The site on this DUF7674 domain-containing protein from Nocardioides posed a mixed chemical problem: a minibinder had to cover aliphatic and aromatic patches on a largely helical surface while accommodating the charged side chains around them. All structures and effects reported here came from computational prediction, not measurement.

Target sequence: MSAEEFTRFAARLAAITSAVGDALEADGEERAPDMEVPVLWMSALGHAVAAVLPTLSEHTQRAVLDLVEDGMASGGELLRTAVATGLLEALAHDMDRSRVPRDLVEPLLGAQSRAYLRAWDEFTLGEPSP

Starting binder: MSKKLKERDKLYEKKEKLLKEFKKLVKSGDKDKDKKLKIVSDIINPYKSFDGKPPFDVPAFFKLLV

Here is the predicted structure of the unmutated complex.
């Protein structure tokens, strides 16, 4: 398990904004990756992103989702999978529950992130999102 | 909320609950491999009720839990 890749991801996020980490701590989660159950930490991160995204500037919103995209596009096997199954599926859940607007999230997704959520919609709902 | 959307919602909620249970088991220091494997199986098996293959790498997902 490559803890360095997850730690670097978390550090890059903190450099973009403190708001996501602040939201994690407010929910009782740790800012640092939980390498015992990395998917759960990524899921919590996804919910934190969803919670704070509407409050961020457009520039910061793009920087956050661009980092997520870099995890999907350039991440190793484990980071990529944790971002997909943890962070992105949490975002889908929060969009389903109207906790974050779809019209806000969808334009910010990079190509690999969008492809994953489209495939997730197809798998779970039978029809891909546009 | 549509029927399929409700099913997806329940799938996610169950996954998150089981991941939290798995974390508690790991943090407790419990050495019982059968308990860990049971929770992992419970997380993965619901995906078998859907048509086709899940969009994530199943072996990689398994490695994240081991």
């Amino acid at each position: 398990m490559s803890a360095e890749e997850f730690t670097r991801f978390a550090a890059r996020l903190a450099a973009i904004t403190s708001a996501v980490g602040d939201a994690l701590e407010a929910d009782g989660e740790e800012r640092a990756p939980d390498m015992e159950v990395p998917v759960l930490w990524m899921s919590a991160l996804g919910h934190a992103v969803a919670a704070v995204l509407p409050t961020l500037s457009e520039h910061t919103q793009r920087a956050v989702l661009d980092l997520v995209e870099d995890g999907m596009a350039s991440g190793g096997e484990l980071l990529r999978t944790a971002v997909a199954t943890g962070l992105l599926e949490a975002l889908a859940h929060d969009m389903d529950r109207s906790r974050v607007p779809r019209d806000l999230v969808e334009p910010l997704l990079g190509a690999q992130s969008r492809a994953y959520l489209r495939a997730w919609d197809e798998f779970t709902l039978g029809e891909p999102s546009p | 909320m549509s029927k399929k959307l409700k099913e997806r919602d329940k799938l996610y909620e169950k996954k998150e609950k089981l991941l939290k249970e798995f974390k508690k088991l790991v943090k407790s220091g419990d050495k019982d491999k059968d308990k860990k494997l049971k929770i992992v199986s419970d997380i993965i098996n619901p995906y078998k009720s859907f048509d086709g293959k899940p969009p994530f790498d199943v072996p990689a997902f398994f490695k994240l839990l081991v």

Each mutant was compared with the parent, the best design at that point. Mutated residues belong to the binder, and the partners they touched to the target.

V26D/F56L replaced Val26, which lay against Glu36 from the binder's first helix, and Phe56, a loop residue resting on Thr85 and Tyr116. Predicted binding was reduced. Asp26 brought a like charge near Glu36. Leu56 kept its partners, but the binder's Tyr47 and Pro54 left the target's Phe123, so repulsion and loop rearrangement were both plausible causes.

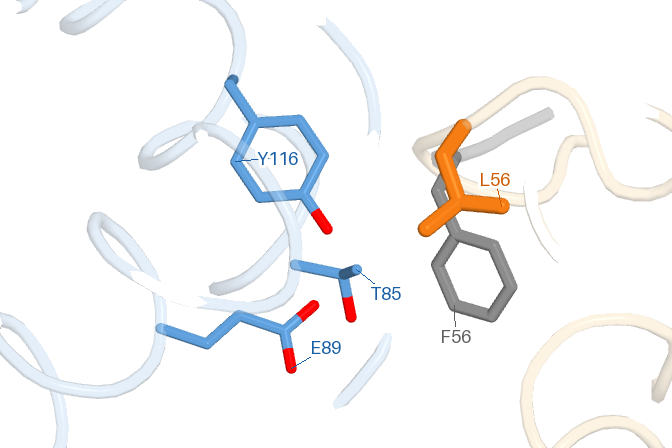
F56L near target Thr85, Glu89 and Tyr116, with the old side chain gray, the new one orange and target residues blue. The close-ups each come from a single predicted structure, whose polar contacts are dashed; the text counts only contacts that most of the models share.

In E16L/D57N, the original Glu16 hydrogen-bonded to Ser43 and His47, and Asp57 sat near the like-charged Glu77. Predicted binding was unchanged. Leu16 only grazed the target while Asn57 hydrogen-bonded to Glu77; either the effects cancelled or neither mattered much.

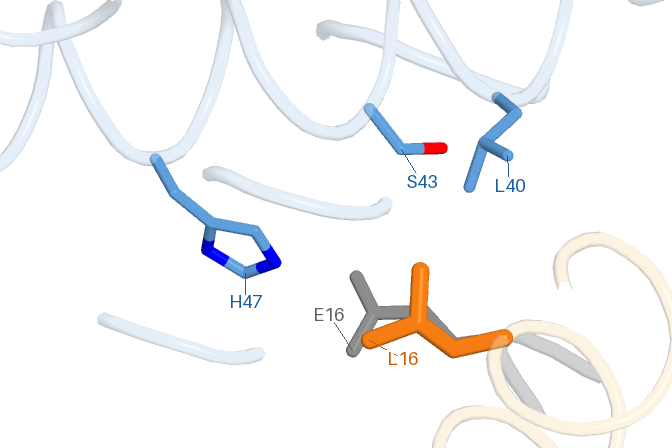
E16L beside target Leu40, Ser43 and His47.

K4E/D9I altered the first helix, where Lys4 touched Leu125 and Asp9 formed a salt bridge with Arg97. The modelled interface improved, and this mutant became the parent. Glu4 still touched Leu125, while Ile9 lay across His93, Asp96 and Arg97. Broader packing may have outweighed an exposed ion pair, although neither mutation was tested alone.

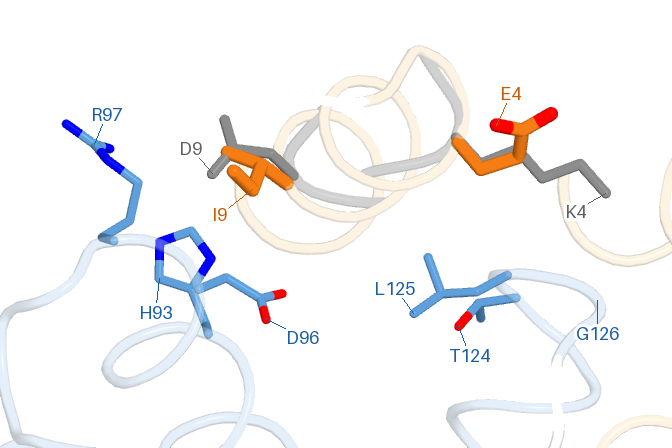
D9I and K4E with target His93, Asp96, Arg97 and Leu125.

L11M/K23R/K63Q changed Leu11, which skimmed Trp120 and Thr124; Lys23, which paired with Asp34 and covered Val37 and Leu40; and Lys63, which paired with Glu77 and touched Leu78. Predicted affinity fell. Met11 settled on Trp120, Arg23 switched its salt bridge to Glu29, and Gln63 retained only Leu78. The binder's Phe56 also lost Tyr116, but no single cause stood out.

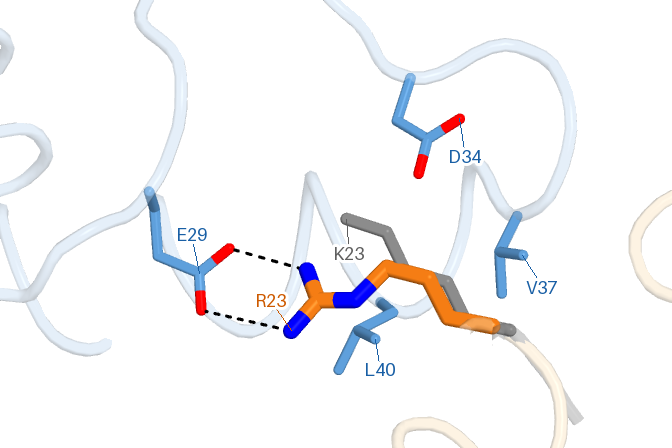
K23R among target Glu29, Asp34, Val37 and Leu40.

K23R/V26K/K53P combined the same Lys23 mutation with changes to Val26, beside Glu36, and Lys53, at the fringe of Phe123. It came out ahead in the prediction and was adopted as the parent. Arg23 again reached Glu29, and Pro53 remained peripheral. Lys26 formed a salt bridge with Glu36 and a hydrogen bond to its backbone. Charge complementarity there was a likely contributor, consistent with the setback for the Asp26 mutant.

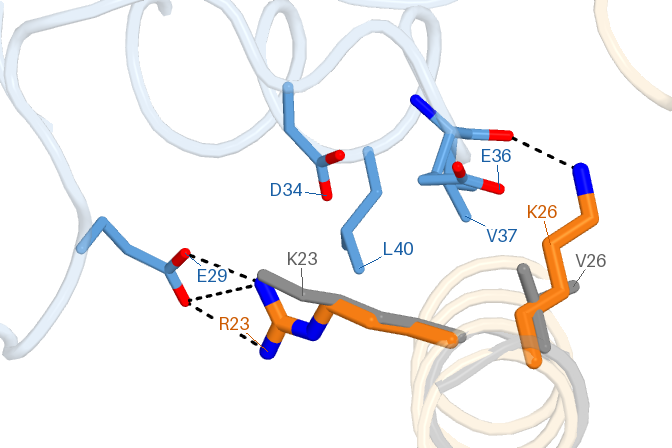
K23R and V26K facing target Glu29, Asp34, Glu36 and Val37.

P55T/L64M replaced Pro55, nestled among Tyr116, Ala119, Trp120 and Phe123, and Leu64, which sat in the third helix against Pro38, Val39, Leu78, Thr81 and Ala82. The modelled interface deteriorated. Thr55 moved to Arg80, other binder residues left Phe123, and Met64 lost Leu78. Poorer packing on either nonpolar patch could have been responsible.

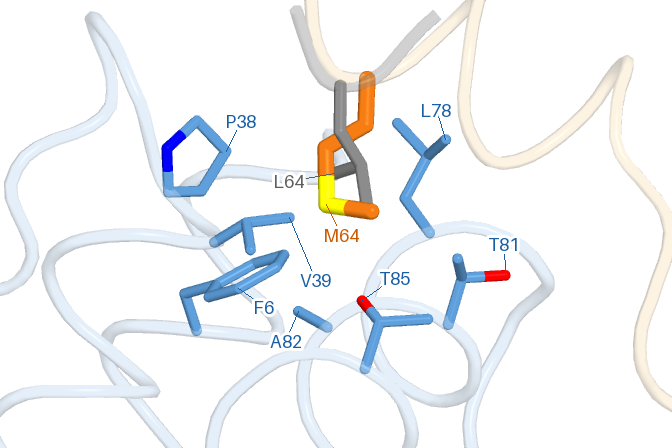
L64M surrounded by target Pro38, Val39, Leu78, Thr81 and Ala82.

E4D/R8A/L19T shortened Glu4, on Leu125; Leu19, on Val37, Val39 and Leu40; and Arg8, which formed salt bridges with Asp96 and Asp121, hydrogen-bonded to Thr124 and lay along Trp120 and Leu125. Predicted affinity fell sharply. Asp4 and Ala8 scarcely reached the target, and Thr19 kept only Leu40. Losing the arginine's network probably mattered, though hydrophobic contact was lost too.

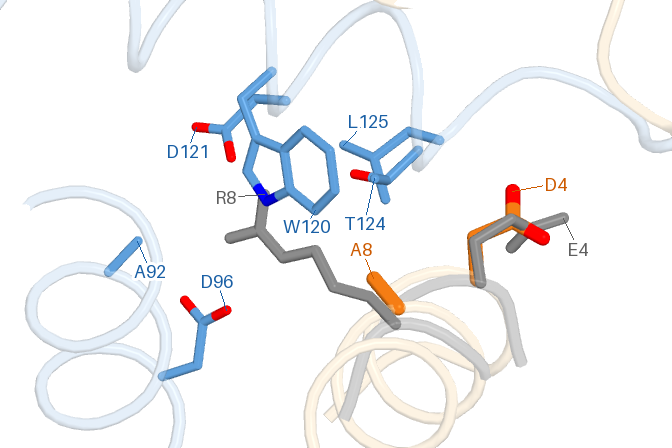
R8A and E4D near target Asp96, Trp120, Asp121, Thr124 and Leu125.

E16D/K63E changed Glu16, hydrogen-bonded to His47, and Lys63, paired with Glu77. The mutant drew level with the parent in the prediction. Both polar interactions disappeared, although Glu63 still touched Leu78, suggesting that neither contributed much.

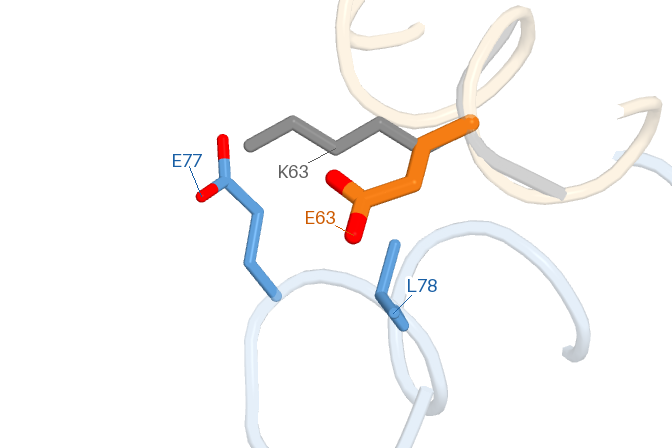
K63E next to target Glu77 and Leu78.

In E13R/R23Y, the outgoing Glu13 touched His93 and paired with Arg97, while Arg23 paired with Glu29 and covered Val37 and Leu40. Predicted affinity held steady. Arg13 placed a like charge near Arg97, and Tyr23 hydrogen-bonded to Asp34 while keeping the nonpolar contacts. Both salt bridges appeared dispensable, unless the tyrosine compensated.

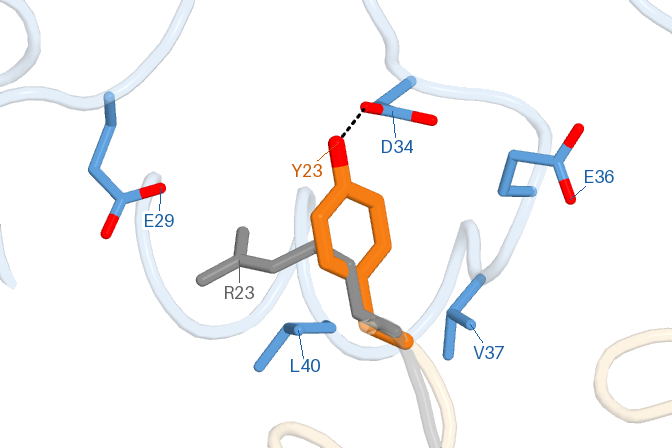
R23Y with target Glu29, Asp34, Glu36, Val37 and Leu40.

Y12H/Y47R/P54A replaced Tyr12, hydrogen-bonded to His47 and set against Glu89, Ala90 and His93; Tyr47, which rested on Trp120 and Phe123 from the second helix; and Pro54, also on Phe123. This mutant was expected to be a much weaker binder. His12 preserved the hydrogen bond, but Arg47 found no stable partner and Ala54 hardly met Phe123. Uncovering the aromatic patch was the likelier cause.

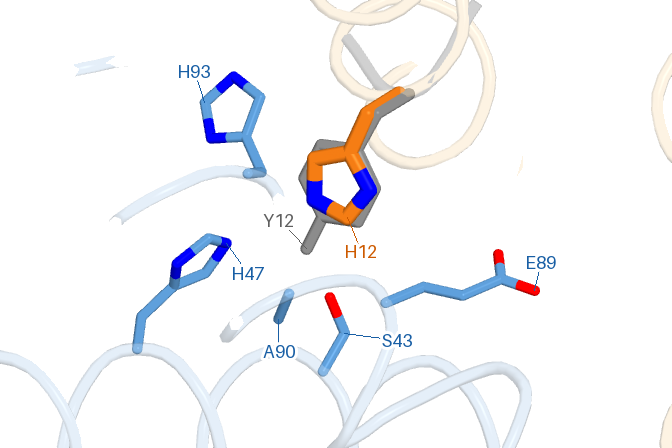
Y12H beside target His47, Glu89, Ala90 and His93.

F56I/D57S changed Phe56, on Thr85 and Tyr116, and Asp57, near Glu77. It came out behind in the prediction. Ser57 made little contact and Ile56 kept its partners, yet the binder's Tyr47 shifted from Phe123 toward Glu89, and Pro54 also lost Phe123. The same shift had accompanied Leu56, suggesting that the phenylalanine ring helped hold this region in place.

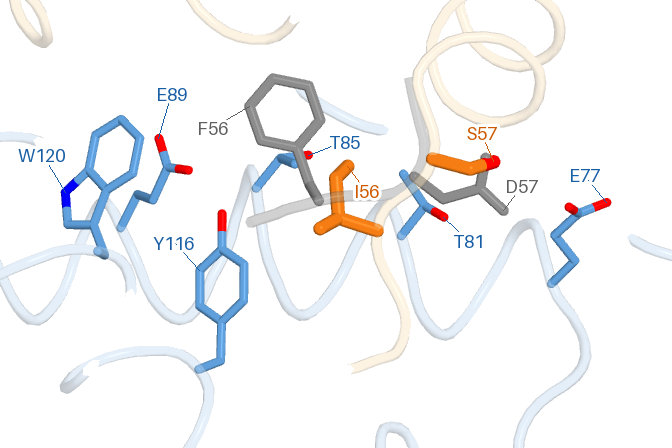
F56I and D57S near target Glu77, Thr85, Glu89 and Tyr116.

R8L/P55V/F61L altered Arg8, between Asp96 and Asp121; Pro55, on the aromatic patch; and Phe61, on Val39 and Thr85. Predicted binding was greatly reduced. No reliable bound arrangement emerged, so new contacts could not be assigned, though leucine could not have reproduced the arginine's salt bridges.

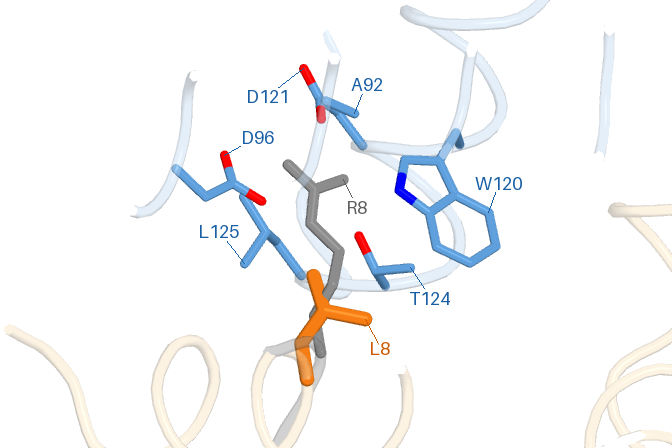
R8L with target Asp96, Trp120, Asp121 and Thr124.

R8I/Y12V/E13M replaced the same arginine together with Tyr12, against His47 and His93, and Glu13, paired with Arg97. The modelled interface deteriorated severely. The binder's placement was again uncertain; stripping polar groups from this helix face may have removed interactions that oriented it.

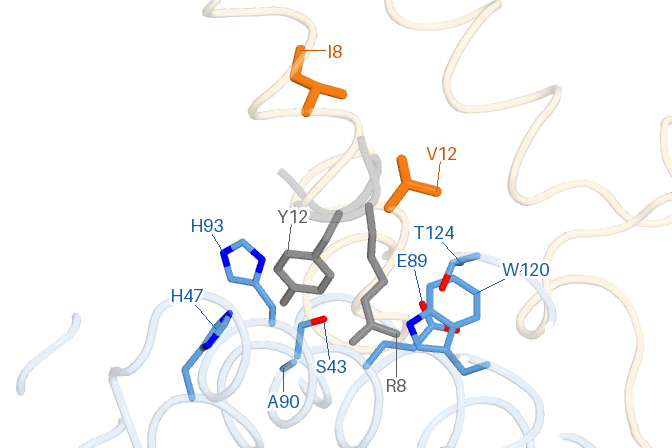
R8I and Y12V, overlaid on the parent's pose, near target His47, Glu89, His93 and Trp120.

Y47W/L64H changed Tyr47, on Trp120 and Phe123, and Leu64, in the pocket between Val39 and Leu78. The mutant fell far behind in the prediction. Trp47 retained only Phe123. His64 hydrogen-bonded to the backbone of Val39 and Leu78 but lost Thr81. Those bonds may not have repaid the burial of a polar ring, and the bulkier tryptophan may also have fitted poorly.

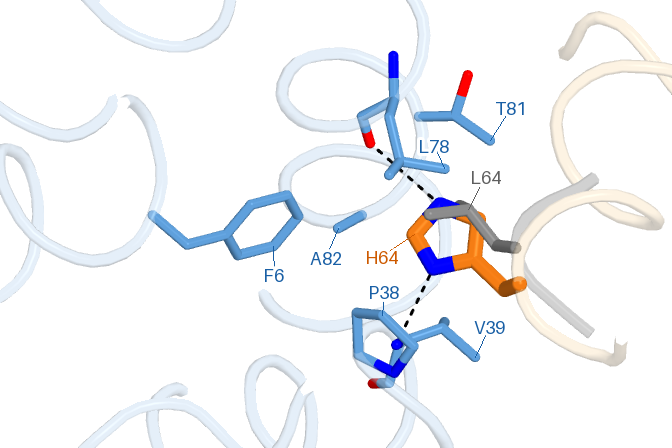
L64H among target Pro38, Val39, Leu78, Thr81 and Ala82.

R8Q/E16I/F61V replaced Arg8, paired with Asp96 and Asp121; Glu16, bonded to His47; and Phe61, on Val39 and Thr85. Predicted affinity dropped steeply. Gln8 hydrogen-bonded to Asp121 and Thr124 but formed no salt bridge, Ile16 touched Leu40, and Val61 only brushed Thr85. Since position 16 had tolerated other changes, the lost charge and the lost ring were the likelier causes.

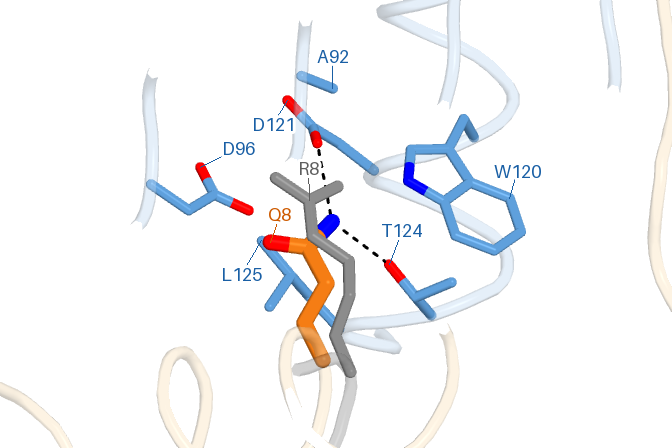
R8Q near target Asp96, Trp120, Asp121 and Thr124.

Y12E/R23E changed Tyr12, spanning His47, Glu89, Ala90 and His93, and Arg23, paired with Glu29. Predicted binding was essentially unaffected. Glu12 still touched His93 and Glu23 still covered Val37 and Leu40, despite like charges nearby at Glu89 and Asp34. The binder's Glu16 gained a hydrogen bond to Ser43, but the contacts did not fully explain this tolerance.

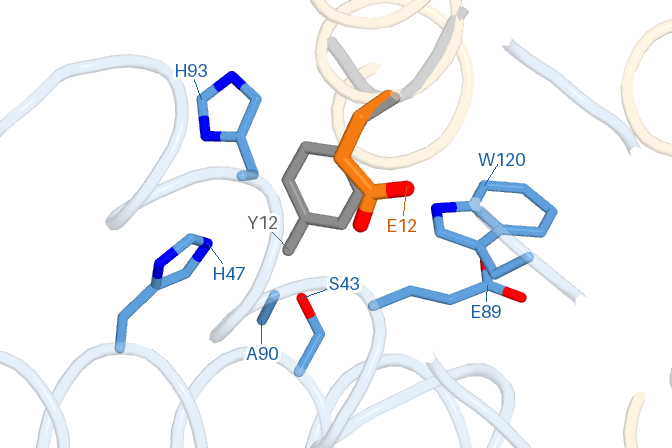
Y12E beside target Ser43, His47, Glu89 and His93.

The best design overall carried K4E/D9I/K23R/V26K/K53P. It had a confidently modelled interface and was expected to be a stronger binder than the starting design.

Final binder: MSKELKERIKLYEKKEKLLKEFRKLKKSGDKDKDKKLKIVSDIINPYKSFDGPPPFDVPAFFKLLV

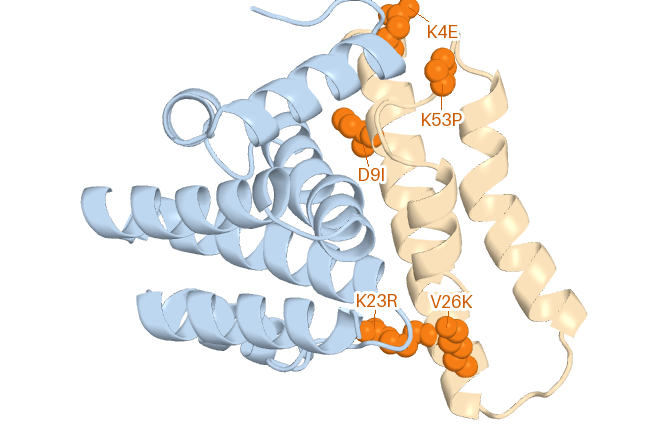
The final complex, with the target pale blue, the binder pale orange and side chains that differ from the start as orange spheres.

The predictions favored arginine at binder position 8, reaching the target's Asp96 and Asp121; every mutant lacking it fared far worse, although each carried other mutations. They also favored the binder's Tyr47, Pro54, Pro55 and Phe56 around the target's Tyr116, Trp120 and Phe123, with Phe61 and Leu64 covering the surface around the target's Val39. Isoleucine at position 9, against His93 and Arg97, and lysine at 26, facing Glu36, accompanied the predicted gains.

Binder positions 12, 13, 16, 23, 57 and 63 each accepted some substitution, though every side chain tried at 23 kept contact with the target's Val37 and Leu40. With the caveat that no mutation was tested alone, the predictions argued against a neutral residue at 8, an acid at 26, aliphatic replacements for the rings at 56 and 61, a polar group at 64, and changes that pulled the binder off the target's Phe123.